Antibody mutants against a UspA domain protein, edit by edit

Target, the UspA domain-containing protein from Okeania hirsuta: MKNILVPTDFSDYSEYALQAAIKFARKISGQIYLYHRIHLHPDWNIFTDEEKACHPNLLKKEEEMMAEFSKVIDRNMHSGFVSTPFILLEI
Starting design, an antibody Fv made of VH and VL: VH: QVQLQQSGPEDVKPGASVKISCKASGYSTTLGFYTWNWVKQSPGKGLEWLAHIFLKSHANYNPSLKSRATLTVDKSSSTVYLELRSLTSEDSSVYYCARSRSTSFTTPMHYWGQGTTVTVSS VL: DIVMTQTPSSLPVSLGDQASISCRSSQSDDILELLNSLEWYLQKPGQSPKLLIYKASNRFSGVPDRFSGSGSGTDFTLKISRVEAEDLGIYYCFQHLGQLGTFGAGTKLELK

This is the structural model for those sequences.
Amino acid sequence: MKNILVPTDFSDYSEYALQAAIKFARKISGQIYLYHRIHLHPDWNIFTDEEKACHPNLLKKEEEMMAEFSKVIDRNMHSGFVSTPFILLEI
Amino acid sequence: QVQLQQSGPEDVKPGASVKISCKASGYSTTLGFYTWNWVKQSPGKGLEWLAHIFLKSHANYNPSLKSRATLTVDKSSSTVYLELRSLTSEDSSVYYCARSRSTSFTTPMHYWGQGTTVTVSS
Amino acid sequence: DIVMTQTPSSLPVSLGDQASISCRSSQSDDILELLNSLEWYLQKPGQSPKLLIYKASNRFSGVPDRFSGSGSGTDFTLKISRVEAEDLGIYYCFQHLGQLGTFGAGTKLELK
């Protein structure tokens, strides 16, 4: 099984690249990881919900990004896209 | 303080279906940004990851379920459901729900429910 | 399909002993190395599993420093420097690859 890492900035152009990657993945029986790079807090992934609540601006950024992921995934589900979102946090 | 509360024990017959709930409370009421996992533990055996649901509607399932399972989310009640169909005695187990963050599906399952015992007997 | 091979299946100890538990993944690739998703869980009798270690070596909040994780690629180790009574139970490694997660078979840490 081949793994294909596809970056997105949620633009139309990045979504065209995703659609091309989906066609390629079908031919090689590959799997797509859709990812977006975001800078939050260095300990964001280990914060409790109470700790995250101390950073409302970062929490809002995370929520907005996840809403964008949901839109991209929903638009491409019918094309055989099945990968879960992959979000790479850069510190 | 996040709490995951699961529905109570189920005693069912072979061939029946069961629907187990997992309700989140506390700070974690924003369901769309978390990945909800289900984990099975048969008596005297280890843990088996079954499935997850993220973004309210997108789910992946362990092939061992043989398409007998469905995960759903009720946004209004902050509740996730696991439905298991066509039950056999091999499905007699404790079922856990566990939450991880959707920002990376590689983040750990750091909140766990108390478990739901399902007993399938003739 | 990833297979997680965990050894030993049972580890009898005396309190104060060192303990070492091994976990081997059947696969590694560039995505697995980037994800670094190896985790360790402890399940005490009658309780839900609890997270100990994430990303192979990071202790979760509140986990004592006698627990340490190491390894990369396919080979991972959990060490307990001095076993205490509260450490008894079953340890599981876990790795998430793509759309599927996989637990090891478990290691029962028990008194001799």

Q: Where does the antibody sit, and what kind of evidence is this?
A: The site combines helix residues (Asp49 to Ala53, Glu62 to Met77), strand residues (Asn3, Leu5, Gln31, Tyr33) and nearby loops, including Asn45 to Thr48 and Ser83 to Ile87. It is rich in acids, with a greasy stretch around Met66 and Phe69 and one lysine, Lys52. In the starting design, VH Arg99 forms a salt bridge with target Asp49, and VL Ile31 rests on Asn3, Leu5 and Tyr33. VH and VL are each numbered straight along the chain. The structures are computed, and each verdict on binding is a prediction that rests on a modelled interface, not a measurement.

1. Q: What happens with tyrosine in place of VH Phe33, in CDR-H1, and alanine in place of VL Gly101, in CDR-L3?
A: Predicted binding is improved, and this mutant becomes the best design so far. Phe33 touches target Glu63 and Met66; Tyr33 keeps both and adds Ala67. Residue 101 of VL has no lasting contact before or after. Elsewhere, the side chain of VH Arg101 moves off Lys52 and bonds to the backbone of Ile46. Tyrosine's added polar group may suit a spot that is part greasy, part acidic, but the two edits are not separated.

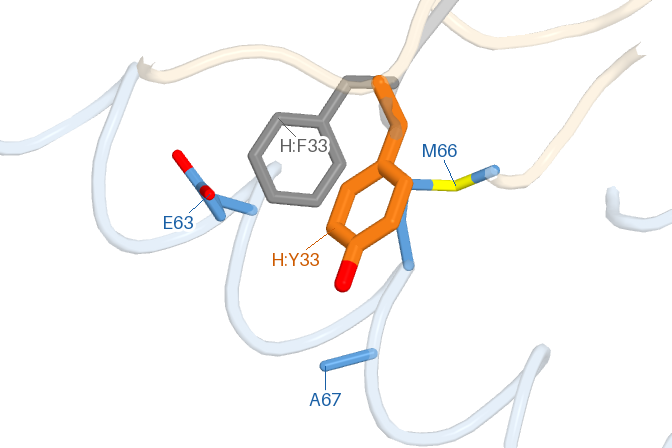
Close-up of tyrosine in place of VH Phe33, with the old side chain in gray, the new one in orange and target Glu63, Met66 and Ala67 in blue. Each close-up shows one of several predicted models, with close polar atoms joined by dashes; the text follows the consensus of the predictions, so the two can differ.

2. Q: How does the mutant with aspartate in place of VH Leu55, in CDR-H2, and glutamate in place of VL Gln99, in CDR-L3, fare?
A: It comes out behind in the prediction, so the best design so far stays. Leu55 lies against Met66, Phe69 and Ser70, and Asp55 holds none of them. Gln99 bonds through its side chain to the backbone of Gly80 and Phe81, while Glu99 only grazes Gln31 and Ser83. The binder also settles differently. A charged side chain is probably a poor match for the greasy surface under position 55, though either edit could contribute.

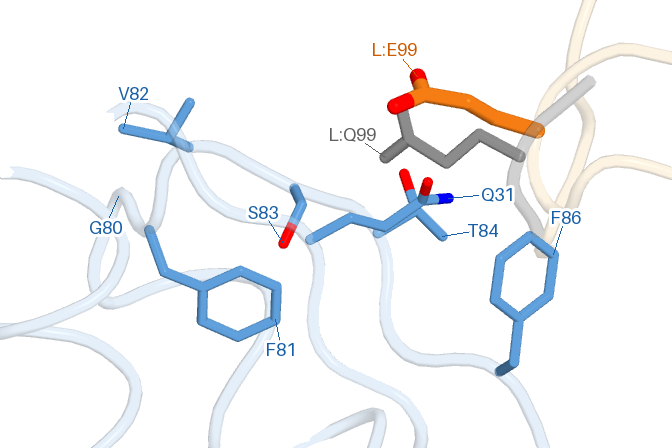
Close-up of glutamate in place of VL Gln99, with target Gln31, Gly80, Phe81, Val82, Ser83, Thr84 and Phe86.

3. Q: Do tyrosine in place of VH Leu31, in CDR-H1, and tryptophan in place of VL Phe60, in CDR-L2, change anything?
A: Predicted binding is essentially unchanged, and neither edit is carried forward. Leu31 touches nothing steadily, whereas Tyr31 reaches Leu59 and Glu63. Trp60 merely brushes Ile46. Meanwhile VH Ser102 lets go of Asn45, which may offset the new contacts.

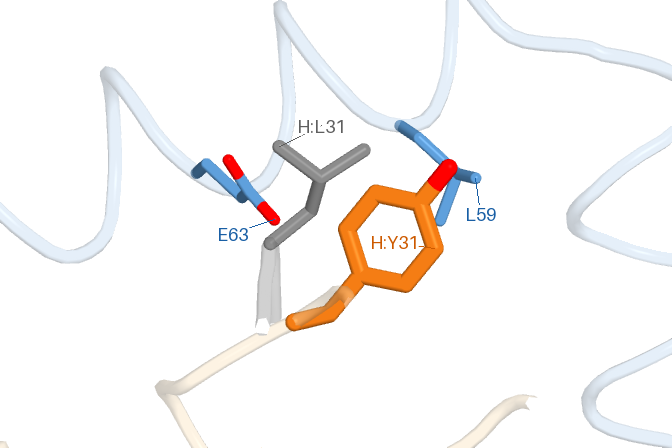
Close-up of tyrosine in place of VH Leu31, with target Leu59 and Glu63.

4. Q: What is the effect of leucine in place of VH Tyr33 and valine in place of VL Leu34, in CDR-L1?
A: The predicted effect is negative, and the best design so far keeps Tyr33. Leu33 still meets Glu63 and Met66 but gives up Ala67. VL residue 34 matters little to the contacts, since Leu34 only skims Leu5 and Val34 misses it. VH Ser102 also loses Asn45. The likely reason is that leucine lacks tyrosine's aromatic ring and polar group.

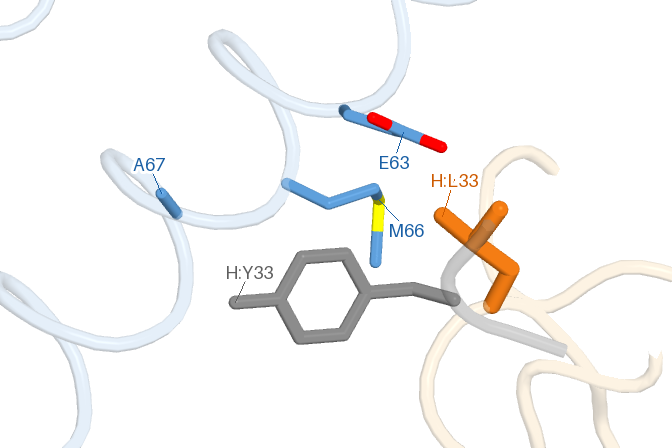
Close-up of leucine in place of VH Tyr33, with target Glu63, Met66 and Ala67.

5. Q: Can position 55 of VH take valine in place of Leu55, alongside phenylalanine in place of VH Tyr111, in CDR-H3?
A: This pair is predicted to be damaging, and it is dropped. Val55 keeps Ser70 but no longer reaches Met66 or Phe69. Tyr111 has only a light touch on Thr48 and Asp49, and Phe111 has one on Asp49 alone. Valine is nonpolar like leucine but shorter, which probably explains the lost reach, though the second edit came with it.

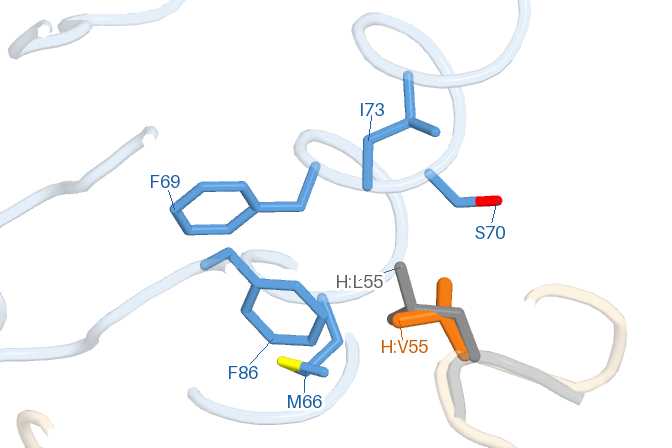
Close-up of valine in place of VH Leu55, with target Met66, Phe69, Ser70, Ile73 and Phe86.

6. Q: What do leucine in place of VH Phe105, in CDR-H3, and tyrosine in place of VL Phe60 do?
A: Together they are predicted to be tolerated, with no real change, so the best design so far stands. Phe105 covers Thr84 and Pro85; Leu105 has only a faint contact with Pro85. Tyr60 lightly meets Ile46 and Thr48. The aromatic ring at 105 therefore seems to contribute little.

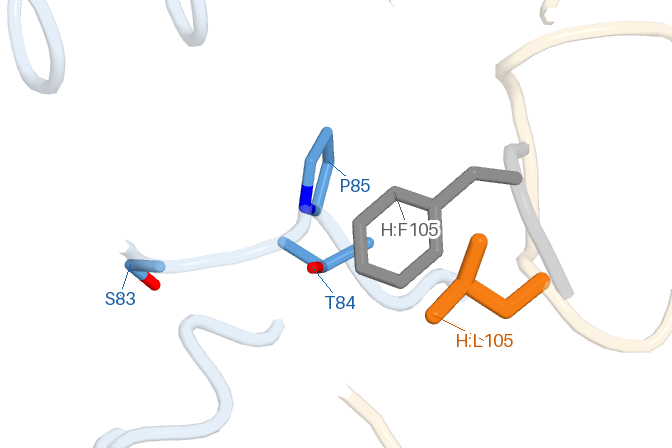
Close-up of leucine in place of VH Phe105, with target Ser83, Thr84 and Pro85.

7. Q: How does the target respond to lysine in place of VH Leu55 and arginine in place of VH Ser102, in CDR-H3?
A: Predicted binding is reduced, and both edits are left behind. Lys55 trades the contacts with Met66, Phe69 and Ser70 for a salt bridge with Asp74. Arg102 leaves Asn45 for Met66, Phe86 and the backbone of Pro85, and the whole binder shifts. One new salt bridge apparently does not repay the disruption; which edit costs more is unknown.

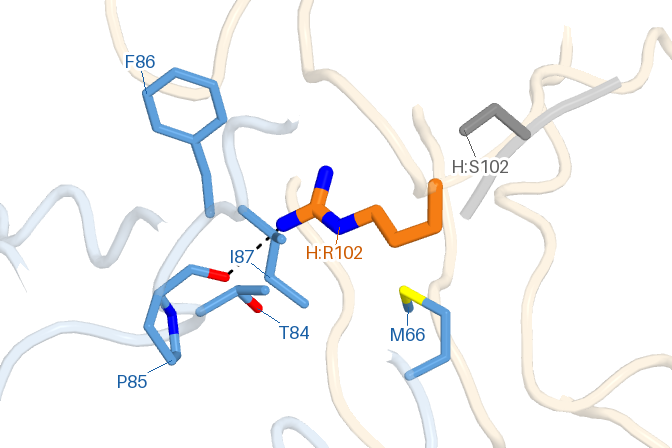
Close-up of arginine in place of VH Ser102, the old binder laid onto the new pose, with target Met66, Thr84, Pro85, Phe86 and Ile87.

8. Q: Are leucine in place of VL Asp29, in CDR-L1, and asparagine in place of VL Gln99 acceptable?
A: The pair is predicted to be harmless, about level with the best design so far, which is kept. Asp29 loses its hydrogen bond to Asn3, since Leu29 makes no steady contact. Asn99 gives up the backbone of Gly80 and Phe81 and touches only Ser83. VH Leu55 also leaves Met66 and Phe69, while VH His58 gains Met77. The contacts do not fully explain why so much loss costs so little.

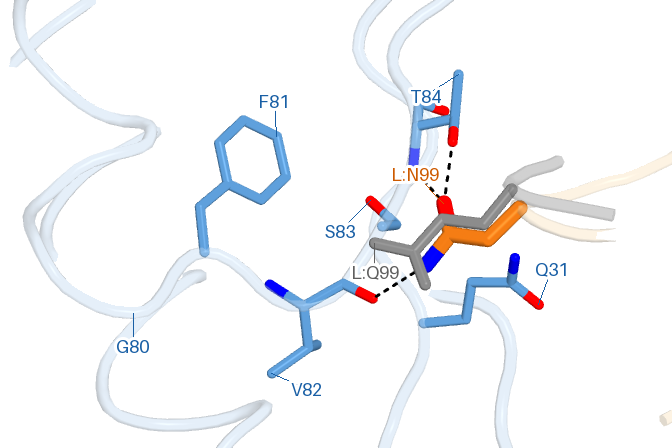
Close-up of asparagine in place of VL Gln99, with target Gln31, Gly80, Phe81, Val82, Ser83 and Thr84.

9. Q: What if histidine stands in place of VH Tyr34, in CDR-H1, and glutamine in place of VH Arg101, in CDR-H3?
A: The prediction barely moves, and the best design so far is retained. His34 skims Asp49 just as Tyr34 does. Gln101 keeps Ile46 and Phe47, bonds through its side chain to the backbone of Phe47, and adds a bond from its own backbone to Lys52. Arginine's charge thus appears unnecessary here.

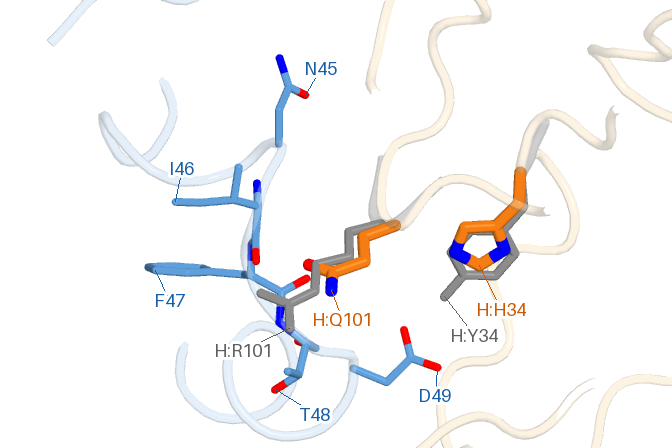
Close-up of glutamine in place of VH Arg101 and histidine in place of VH Tyr34, with target Asn45, Ile46, Phe47, Thr48 and Asp49.

10. Q: What follows from leucine in place of VH Arg99, in CDR-H3, and tryptophan in place of VL Gly98, in CDR-L3?
A: The mutant comes out behind in the prediction and is not adopted. Leu99 cannot form the salt bridge that Arg99 makes with Asp49. Trp98 lies on Asn3 and Tyr33 but loses the backbone hydrogen bond Gly98 gives to Tyr33. Losing a positive charge beside an acid is a plausible cause, yet the bulky tryptophan may share it.

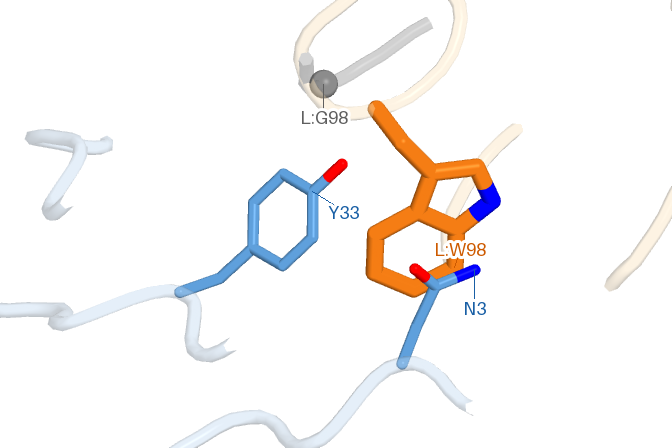
Close-up of tryptophan in place of VL Gly98, the old binder laid onto the new pose, with target Asn3 and Tyr33.

11. Q: Does CDR-L1 accept arginine in place of VL Asp29 and lysine in place of VL Leu35?
A: This mutant is predicted to be harmful, so the best design so far remains. Arg29 only grazes Met1 and Asn3 where Asp29 bonds to Asn3, and Lys35 drops the contact Leu35 has with Tyr33. VH Ser102 and Thr107 also leave Asn45. Since losing Asp29 is tolerated in trial 8, the charged lysine may be the larger problem, but that is not tested alone.

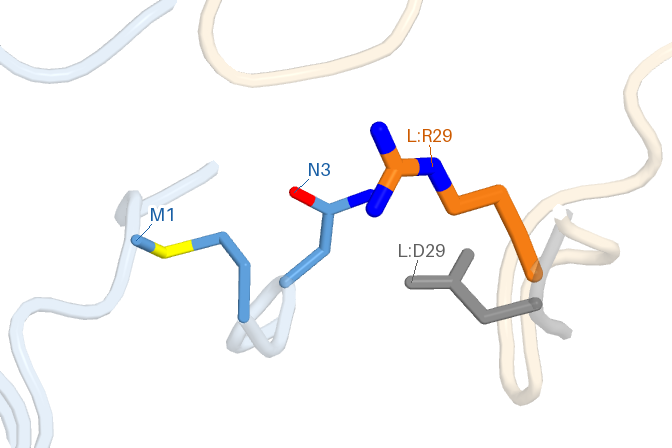
Close-up of arginine in place of VL Asp29, with target Met1 and Asn3.

12. Q: What do arginine in place of VH Gly32, in CDR-H1, and valine in place of VH Asn60, in CDR-H2, bring?
A: Predicted binding is about the same, and the edits are not kept. Gly32 hardly meets Glu63, while Arg32 forms a salt bridge with it and touches Leu59. Val60 loses a slight contact with Val82, and VL Leu97 loses its backbone bond to Gln31. An added salt bridge is evidently no guarantee of a gain.

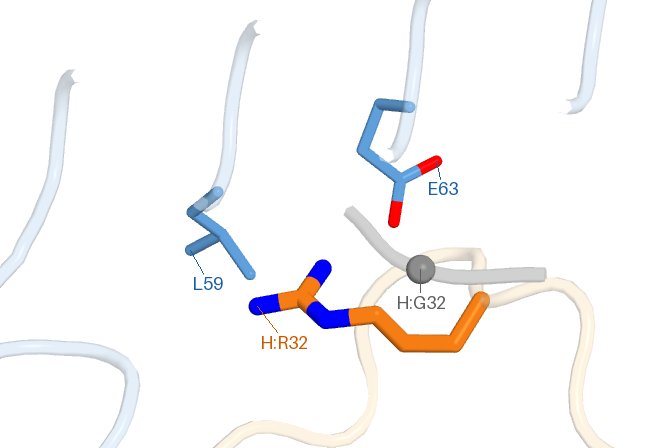
Close-up of arginine in place of VH Gly32, with target Leu59 and Glu63.

13. Q: How do leucine in place of VH Thr103, in CDR-H3, and leucine in place of VL Ile31, in CDR-L1, perform?
A: The predicted effect is negative, and the best design so far is unchanged. Thr103 hydrogen-bonds to Glu62; Leu103 cannot, and sits on Met66 instead. Leu31 keeps Asn3, Leu5 and Tyr33. The binder shifts, and VH Leu55 leaves Met66 and Phe69. Losing a polar partner for Glu62 is a likely factor, though not an isolated one.

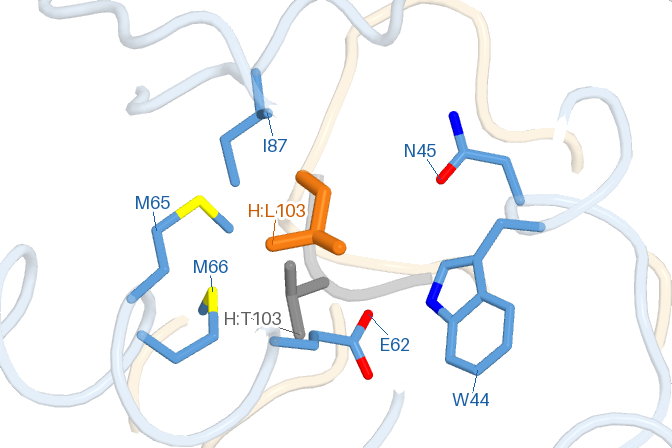
Close-up of leucine in place of VH Thr103, the old binder laid onto the new pose, with target Trp44, Asn45, Glu62, Met65, Met66 and Ile87.

14. Q: What changes with phenylalanine in place of VH Tyr33 and leucine in place of VL Ile31?
A: Predicted binding is reduced, and Tyr33 and Ile31 both stay. Phe33 loses Ala67 while holding Glu63 and Met66; Leu31 again keeps its three neighbors. The binder moves, and VH Ser102 parts from Asn45. The result fits trial 1, where tyrosine at 33 comes out ahead of phenylalanine, but leucine at 31 may also play a part.

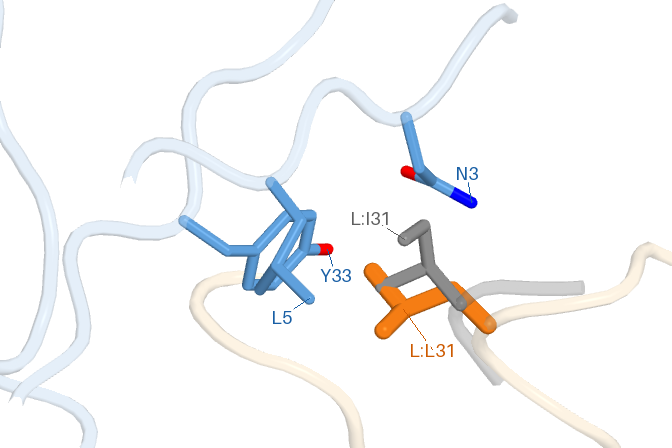
Close-up of leucine in place of VL Ile31, with target Asn3, Leu5 and Tyr33.

15. Q: What is the result of tryptophan in place of VH Tyr33 and arginine in place of VL Gln99?
A: The mutant comes out ahead in the prediction and becomes the best design so far. Trp33 hydrogen-bonds to Glu63 and covers Met66, Ala67 and Ser70. Arg99 gives up the side-chain bonds to Gly80 and Phe81, but it meets Phe81, Val82 and Ser83 and bonds through its backbone to Gln31. Tryptophan's large, partly polar ring system plausibly suits this mixed patch; the share owed to Arg99 is unknown.

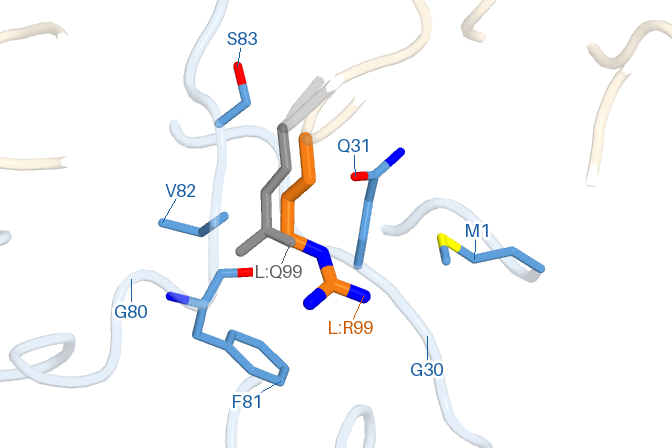
Close-up of arginine in place of VL Gln99, with target Met1, Gly30, Gln31, Gly80, Phe81, Val82 and Ser83.

16. Q: What do valine in place of VH Arg101 and isoleucine in place of VH Phe105 do to CDR-H3?
A: Together they are predicted to be advantageous, and both enter the best design so far. Arg101 has a salt bridge with Glu51 and touches Ile46; Val101 keeps only Ile46. Phe105 spans Met66, Thr84 and Pro85, and Ile105 keeps Pro85. Fewer contacts with a better prediction is not fully explained, though a compact nonpolar side chain does suit Ile46.

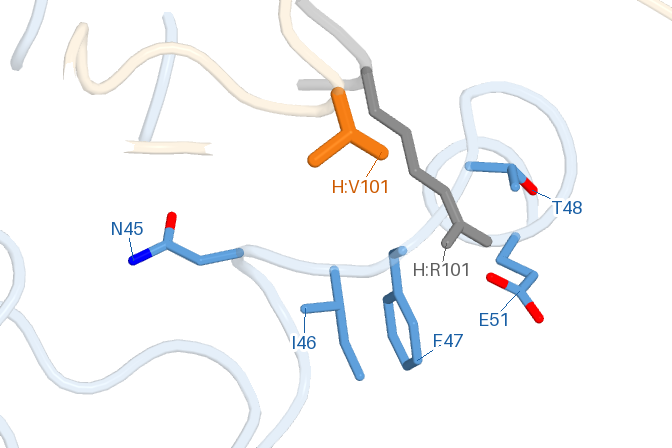
Close-up of valine in place of VH Arg101, with target Asn45, Ile46, Phe47, Thr48 and Glu51.

17. Q: What if arginine returns in place of VH Val101, with leucine in place of VL Ile31?
A: Predicted binding is strongly reduced, and the best design so far keeps valine and isoleucine. Arg101 gains a salt bridge with Glu62 but crowds Lys52, which carries the same charge. VH Ser102 loses Asn45 and Lys52, and Leu31 loses Leu5. Repulsion from Lys52 may contribute, but the edits cannot be told apart.

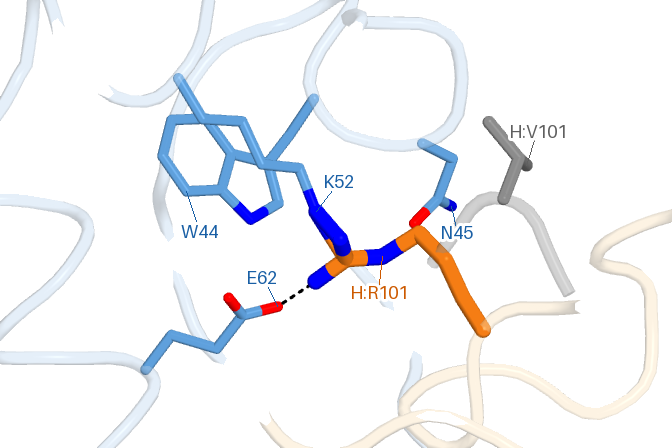
Close-up of arginine in place of VH Val101, the old binder laid onto the new pose, with target Trp44, Asn45, Lys52 and Glu62.

18. Q: Do isoleucine in place of VH Thr29, in CDR-H1, and tyrosine in place of VH His58, in CDR-H2, matter?
A: They are predicted to be tolerated, without a clear gain, and are not taken up. Neither Thr29 nor Ile29 has a steady contact. Tyr58 repeats what His58 does, touching Ile73 and Met77 and hydrogen-bonding to Asp74, which probably accounts for the similar outcome.

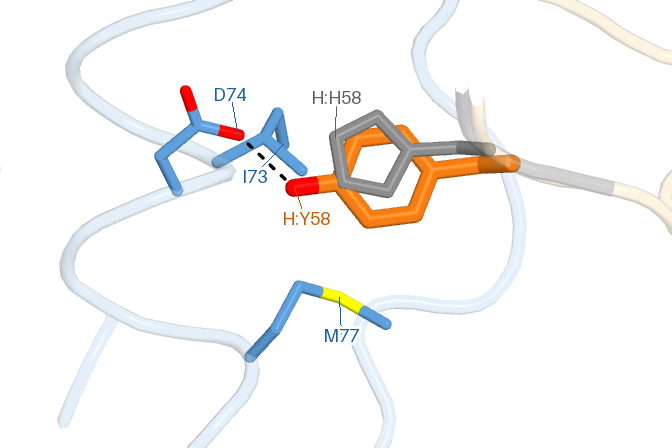
Close-up of tyrosine in place of VH His58, with target Ile73, Asp74 and Met77.

Q: Which design is best overall?
A: It is the mutant from trial 16, whose predicted binding is far better than that of the starting design. It carries Trp33, Val101 and Ile105 in VH, and Arg99 and Ala101 in VL.
Best design, VH and VL: VH: QVQLQQSGPEDVKPGASVKISCKASGYSTTLGWYTWNWVKQSPGKGLEWLAHIFLKSHANYNPSLKSRATLTVDKSSSTVYLELRSLTSEDSSVYYCARSVSTSITTPMHYWGQGTTVTVSS VL: DIVMTQTPSSLPVSLGDQASISCRSSQSDDILELLNSLEWYLQKPGQSPKLLIYKASNRFSGVPDRFSGSGSGTDFTLKISRVEAEDLGIYYCFQHLGRLATFGAGTKLELK

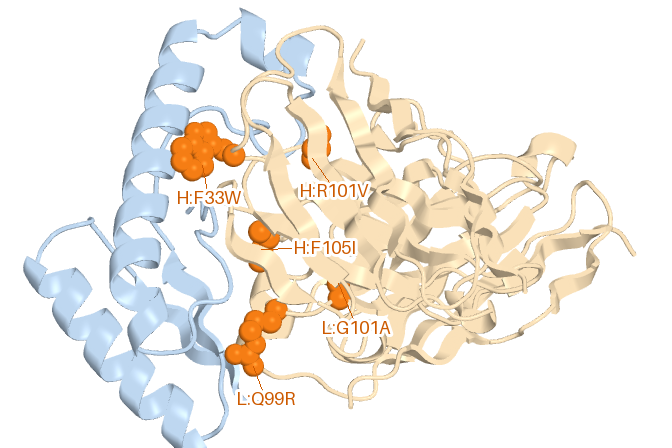
The whole final complex, with the target in pale blue, the binder in pale orange and the side chains that differ from the start as orange spheres.

Q: What does this target want from a binder?
A: The predictions favor a large aromatic side chain with a polar group at VH 33, facing Glu63, Met66 and Ala67: tyrosine and then tryptophan come out ahead, while leucine and phenylalanine fall behind. At VH 55 they favor leucine; aspartate, valine and lysine all accompany losses, although trial 8 shows that some of its contacts can slip without a penalty. At VH 101 a small nonpolar residue beside Ile46 looks best and arginine near Lys52 looks risky, while VH 105 needs no aromatic ring. It seems wise to keep VH Arg99 for Asp49 and VH Thr103 for Glu62, and to keep VL Leu35 nonpolar. VL Ile31 is also best left alone, since leucine there appears only in mutants that fall behind. VL 99 accepts arginine in a winning pair, but its own effect is unproven. What to avoid is charge on the greasy patch, and counting on a new salt bridge to pay for lost contacts. Most of these edits came in pairs, so each lesson deserves a test on its own.